# Designing a minibinder against cytidine deaminase

The target was cytidine deaminase.

Target sequence: MNGFELTEQKINQLVELALRARERAYVPYSHFRVGACLMSTNGTLYCGCNIENASYTPTNCAERTAVFKAVYEGERQFSAIAVASDSENFTAPCGVCRQVLAEFCDAEMPVICINRAGEYKILALGELLPLAFSKKDME

Starting binder sequence: NPVDYVFSLLDKVLTEDDEVDRGYYFYYGIQEAHYAIMIAKANGKSEADLARLEYLTKIIGDALVSGDEELYNAAKEEALRIFNQ

Structure prediction before any mutation:
Amino acid sequence: MNGFELTEQKINQLVELALRARERAYVPYSHFRVGACLMSTNGTLYCGCNIENASYTPTNCAERTAVFKAVYEGERQFSAIAVASDSENFTAPCGVCRQVLAEFCDAEMPVICINRAGEYKILALGELLPLAFSKKDME
Amino acid sequence: NPVDYVFSLLDKVLTEDDEVDRGYYFYYGIQEAHYAIMIAKANGKSEADLARLEYLTKIIGDALVSGDEELYNAAKEEALRIFNQ
């Protein structure tokens, strides 16, 4: 809880890293790139990109890639995640990734949703869980 | 309704002219299909039905990649029947 403070400078760092991580995506089926950068409460950063599979079900999202790397390194508590994609709209995690994040992260954890231009909108993780089920949030 | 949301995205893959938006609908449509299957499992859907839904998701993905509208619609119709039973 008394972890790393989420300053504007840190937000900008997470945004830059999420956009850069997007460039590493393996997306031969959708051609749609997603990047993520996850910050632990000790300030360590873990980036991820989406990694698609031919059978689709094993496709791993950018957020899960970042979370799984962090957990492998022993991390269990996180302060923020930034998510970017090729979309001109602000990028939010999909339903599966929101559930994975909820396993380790408080409902208050900031999710920095980034558009293609690098602008961002910050939502609490808890706000996104209801949003994943709502068609209205996409229209 | 998570199932309705899935197909609101996937239906757009067939008609969207912009490559980035088409990719968005494909990628998140498939991801939300997996989430819908996860919910169906949590709500007690049989293992046979869950396996069929995973198979149909593969068929839907392949149909959309190839532009096969008839195959897509057939697989979608079967998936909806299973989800809604």
């Amino acid at each position: 809880m008394n972890g790393f403070e989420l300053t504007e400078q840190k937000i900008n760092q997470l945004v830059e890293l999420a956009l850069r991580a997007r460039e590493r995506a393996y997306v031969p089926y959708s051609h749609f790139r997603v990047g993520a950068c996850l910050m632990s409460t000790n300030g360590t950063l873990y980036c991820g990109c989406n990694i698609e599979n031919a059978s689709y079900t094993p496709t791993n999202c950018a957020e899960r890639t970042a979370v799984f790397k962090a957990v492998y390194e022993g991390e269990r508590q996180f302060s923020a995640i930034a998510v970017a994609s090729d979309s001109e709209n602000f990028t939010a995690p999909c339903g599966v990734c929101r559930q994975v994040l909820a396993e380790f992260c408080d409902a208050e954890m900031p999710v920095i949703c980034i558009n293609r231009a690098g602008e961002y909108k910050i939502l609490a993780l808890g706000e996104l869980l209801p949003l994943a089920f709502s068609k209205k949030d996409m229209e | 309704n998570p199932v309705d949301y899935v197909f609101s995205l996937l239906d757009k893959v067939l008609t969207e002219d912009d490559e980035v938006d088409r990719g968005y609908y494909f990628y998140y449509g498939i991801q939300e299909a997996h989430y819908a299957i996860m919910i169906a499992k949590a709500n007690g859907k049989s293992e046979a039905d869950l396996a069929r839904l995973e198979y149909l998701t593969k068929i839907i993905g392949d149909a959309l990649v190839s532009g096969d509208e008839e195959l897509y619609n057939a697989a979608k119709e079967e998936a909806l029947r299973i989800f809604n039973q």

All structures and outcomes described here were computed, and none was confirmed by experiment.

1. S8E/G61A was predicted to be tolerated, finishing level with the starting design. Binder position 8 had no steady target contact as either serine or glutamate. Binder Ala61 rested against target Tyr56, which glycine had only grazed, but this brought no clear benefit, and the starting design remained the parent sequence.

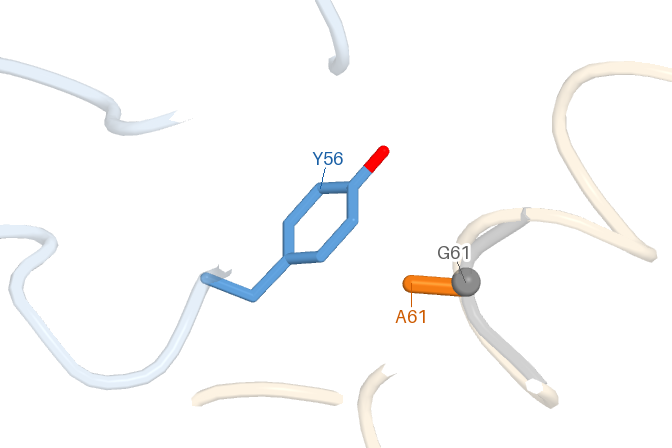
G61A beside target Tyr56, with the old side chain in gray, the new one in orange and target residues in blue. Dashes in these pictures mark polar contacts in a single prediction; the discussion ignores those that don't recur across predictions.

2. G23T/Y35Q came out far behind in the prediction and was dropped. In the parent sequence, Gly23 lay close to target Ser30 and Phe32, while Tyr35 covered target Gly95 and Val96. The mutant could not be placed reliably, so crowding at position 23 and loss of the aromatic ring were only possible explanations.

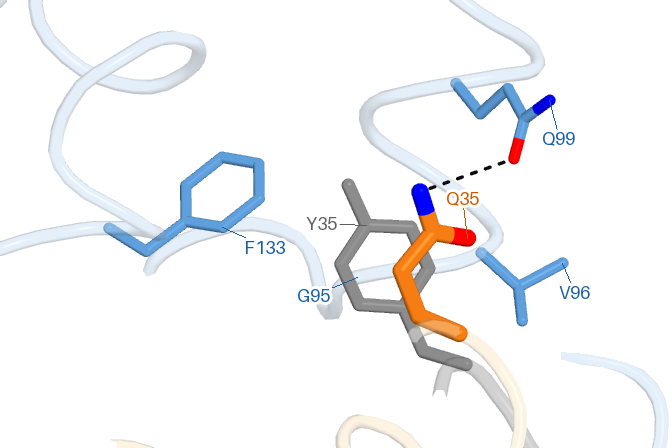
Y35Q with target Gly95, Val96, Gln99 and Phe133.

3. H34L/E54G was superior by the score and became the parent sequence. Leu34, in the binder's second helix, kept histidine's contact with target Thr57 and also reached target Val96. Gly54, in the third helix, gave up glutamate's hydrogen bond to target Thr57, which the binder's own Thr57 now touched. Pairing leucine with valine plausibly buried more nonpolar surface, though neither substitution was tested alone.

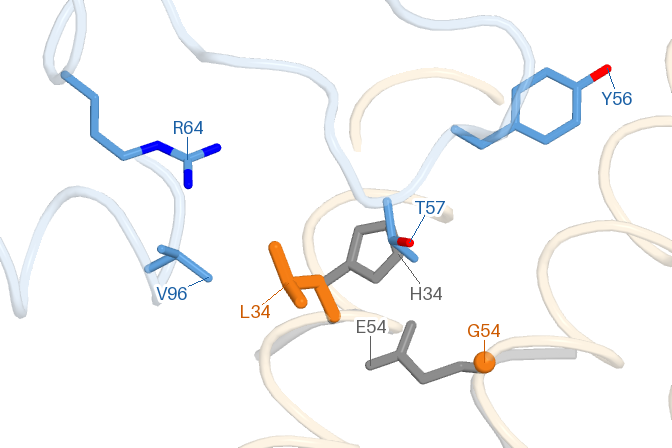
H34L/E54G with target Tyr56, Thr57, Arg64 and Val96.

4. The calculation strongly disfavored G23L/I30M, and it was discarded. Binder Ile30 had leaned on target Tyr56, but the mutant gave no trustworthy complex from which to read new contacts. Leucine may have been too bulky for the space beside target Ser30 and Phe32, although methionine could also have contributed.

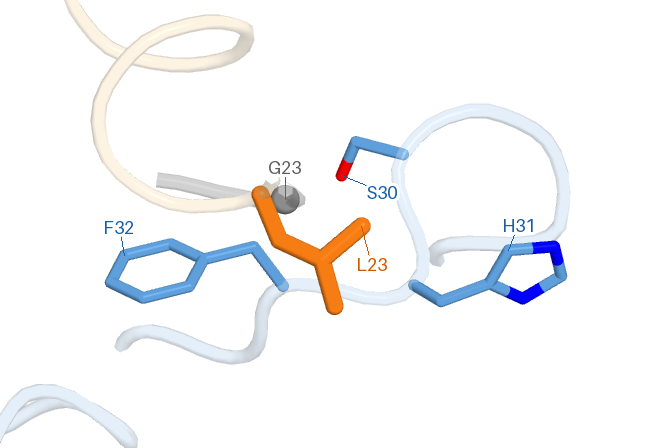
G23L with target Ser30, His31 and Phe32.

5. G23V/D62W was predicted to be highly damaging and was not kept. Tryptophan replaced the binder aspartate that hydrogen-bonded to target Tyr56, and again the binding arrangement was uncertain. Threonine, leucine and valine at binder position 23 had all accompanied this result, suggesting that the helix needed glycine's small size, though each came with a second substitution.

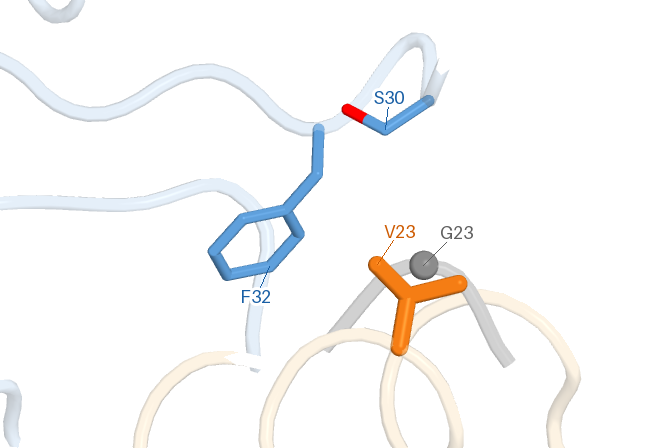
G23V with target Ser30 and Phe32.

6. With D62E, the modelled interaction got weaker, so the binder kept Asp62. Glutamate still touched target Tyr56 but no longer hydrogen-bonded to it, and nearby binder Lys58 lost its bond to the backbone of target Ala54. Since the charge was unchanged, the extra methylene probably upset the geometry of these polar contacts.

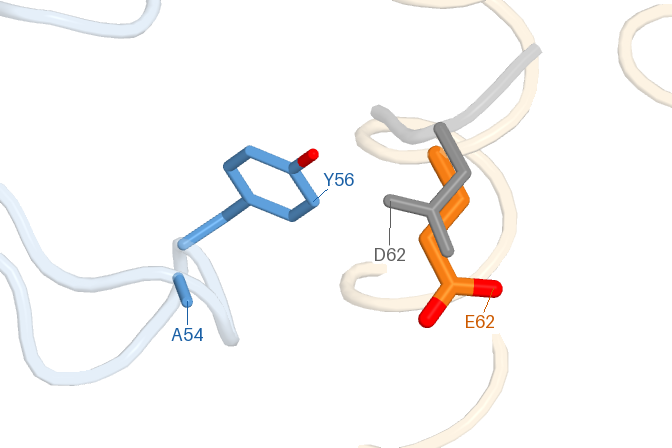
D62E with target Ala54 and Tyr56.

7. V20I/V65L came out ahead in the prediction, and both substitutions were carried forward. Binder Ile20 met target Phe32 and Asp86, as valine had. Leu65, in the third helix, settled against target Tyr29 and Tyr56, which valine had scarcely reached, and binder Gln31 gained contact with target Cys61. Better coverage of the two rings was a plausible cause, but isoleucine's share could not be separated.

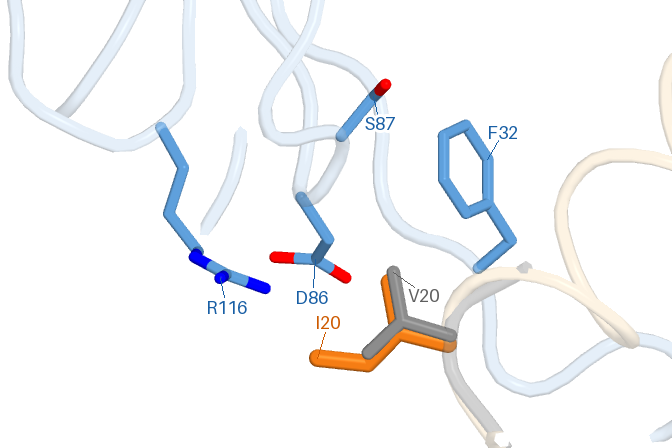
V20I with target Phe32, Asp86, Ser87 and Arg116.

8. Y35W/K58M was inferior by the score and was set aside. Binder Trp35 retained tyrosine's contacts with target Gly95, Val96 and Gln99 and added Phe133. Binder Met58 touched target Ser55, losing lysine's hydrogen bond to Ala54 and its contact with Tyr56. That loss may have outweighed any gain from the larger ring, or the ring itself may have fitted poorly.

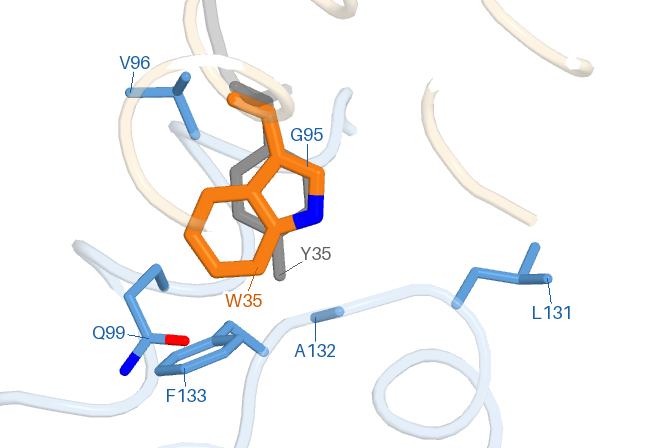
Y35W with target Gly95, Val96, Gln99 and Phe133 among its neighbors.

9. E32V/K58R made the modelled interaction much weaker, leaving the parent sequence unchanged. Binder Glu32 had hydrogen-bonded to the backbone of target Gly95, whereas valine found no steady partner. Binder Arg58 lay against target Ser55 and Tyr56 without lysine's bond to Ala54. Losing backbone anchors from both helices probably accounted for the large drop.

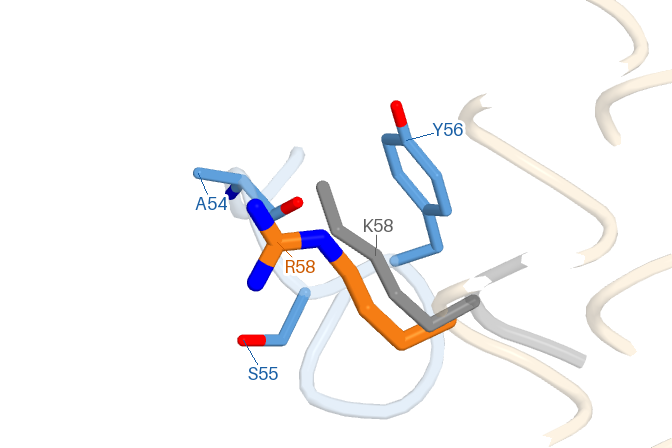
K58R with target Ala54, Ser55 and Tyr56.

10. Y24W/L65A was disfavored by the calculation and went no further. Binder Trp24 sat against target Phe32, as tyrosine had. Binder Ala65 lost target Tyr29 and only brushed Tyr56, while binder Leu34 slipped off target Thr57. The result fitted a need for nonpolar reach at position 65, without ruling out a cost from tryptophan.

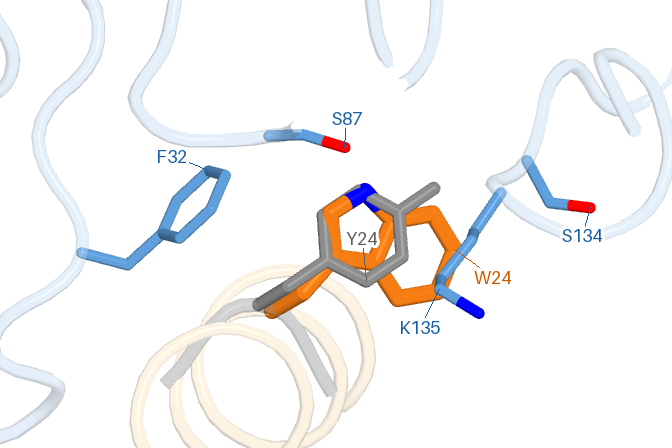
Y24W with target Phe32, Ser87, Ser134 and Lys135.

11. The prediction put Y28G/D62H far behind the parent sequence, which was retained. Binder Tyr28 had spanned target Phe32 and Cys94, and glycine held neither. Binder His62 made only glancing contact with target Tyr56 in place of aspartate's hydrogen bond. A new salt bridge from binder Glu32 to target Arg98 evidently did not compensate. Glycine may also have loosened the helix.

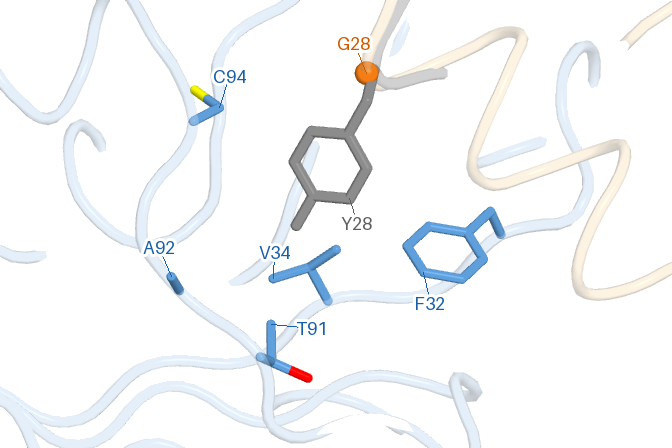
Y28G with target Phe32, Val34, Thr91, Ala92 and Cys94.

12. Y24I/Q31S was far inferior by the score and was rejected. Binder Ile24 kept target Phe32 and added Ser87, but binder Ile20 lost its hold on Phe32. The shorter binder Ser31 touched target Cys94 without reaching Cys61 as glutamine had. Thinner packing at both sites may have outweighed new polar contacts with target Ala92 and Arg98.

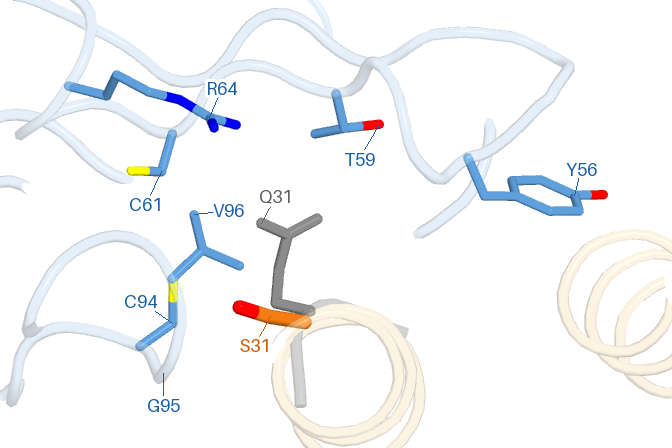
Q31S with nearby target residues, including Thr59, Cys61 and Cys94.

13. K58I was predicted to be damaging, so lysine stayed. Isoleucine lay against target Ser55 and Tyr56, but its side chain could not donate a hydrogen bond to the Ala54 backbone. Binder Leu34 also lost target Val96, while contacts appeared with target Arg64 and Gln99. This single substitution suggested that nonpolar packing was a poor replacement for lysine's bond.

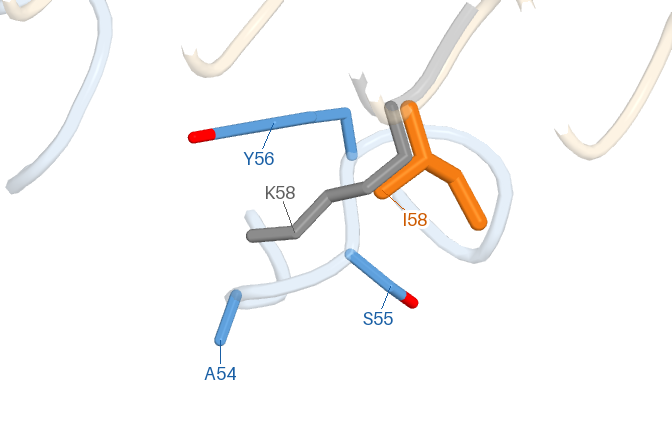
K58I with target Ala54, Ser55 and Tyr56.

14. E19F/E32M was heavily disfavored by the calculation and was abandoned. Binder Phe19 made fuller contact with target His31 than glutamate had, but binder Met32 merely skimmed target Gly95 and lost the backbone hydrogen bond. As with valine at position 32, removing the carboxylate was the likelier cause, although neither mutant isolated it.

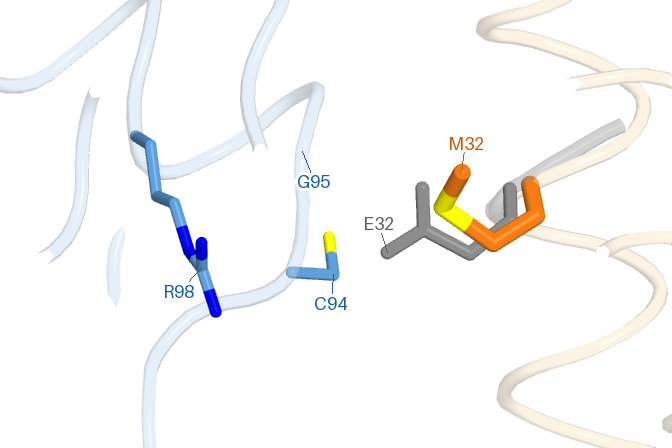
E32M with target Cys94, Gly95 and Arg98.

15. With Q31M, the modelled interaction got stronger, and the mutant became the parent sequence. In the binder's second helix, methionine preserved glutamine's contacts with target Cys61 and Cys94 and added Thr59. Its flexible, nonpolar chain probably suited the cysteines and the threonine methyl group better than a polar amide did.

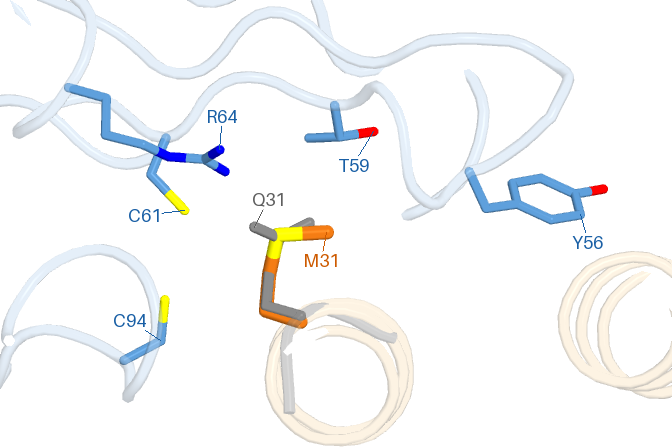
Q31M with target Tyr56, Thr59, Cys61, Arg64 and Cys94.

16. K58E came out behind in the prediction and was not adopted. Glutamate hydrogen-bonded to target Thr57, replacing lysine's contacts with target Ala54 and Tyr56. Binder Phe26, Met31 and Tyr35 also lost target Tyr29, Cys61 and Val96, respectively. A carboxylate cannot donate to a backbone carbonyl, and its change of partner may have shifted the wider interface.

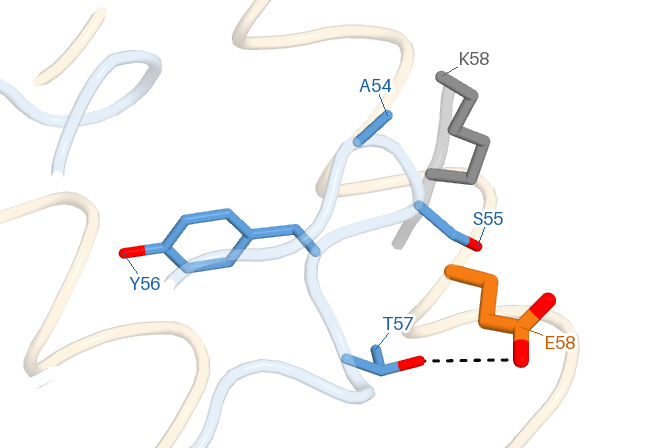
K58E with target Ala54, Ser55, Tyr56 and Thr57.

The best design overall was mutant 15, which carried V20I/Q31M/H34L/E54G/V65L. It was far superior to the starting design by the score, and its interface was predicted with confidence.

Final binder sequence: NPVDYVFSLLDKVLTEDDEIDRGYYFYYGIMEALYAIMIAKANGKSEADLARLGYLTKIIGDALLSGDEELYNAAKEEALRIFNQ

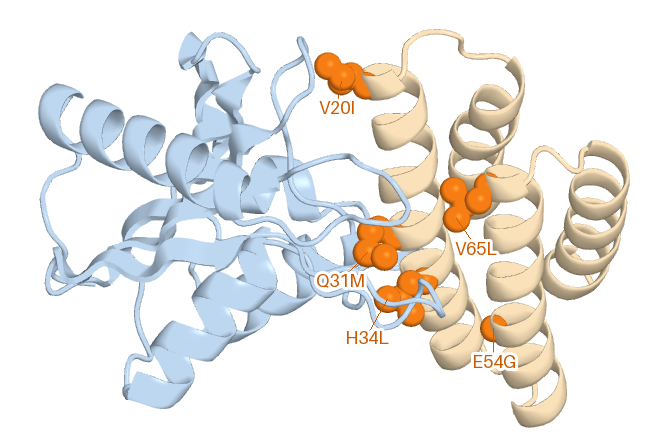
The final complex, with the target in pale blue, the binder in pale orange and side chains that differ from the start as orange spheres.

Against this target, the predictions favored a second helix rich in aromatic and nonpolar side chains. Binder Ile20, Tyr24, Tyr27 and Tyr28 gathered around target Phe32, while binder Leu34 and Tyr35 covered target Val96. Binder Met31, against target Thr59, Cys61 and Cys94, was the only gain traced to a single substitution. Target Tyr29 and Tyr56 were met by binder Phe26 and by position 65 of the third helix, where leucine's reach appeared useful.

The predictions also favored keeping precise polar anchors on the binder: Glu32 to the backbone of target Gly95, Lys58 to the backbone of target Ala54, and Asp62 to target Tyr56. Single substitutions argued against lengthening Asp62 or making Lys58 nonpolar or acidic. Paired substitutions argued, less directly, against enlarging Gly23, making Glu32 nonpolar, or shortening the side chains at binder positions 28, 31 and 65. Added packing came out ahead only when those anchors were preserved.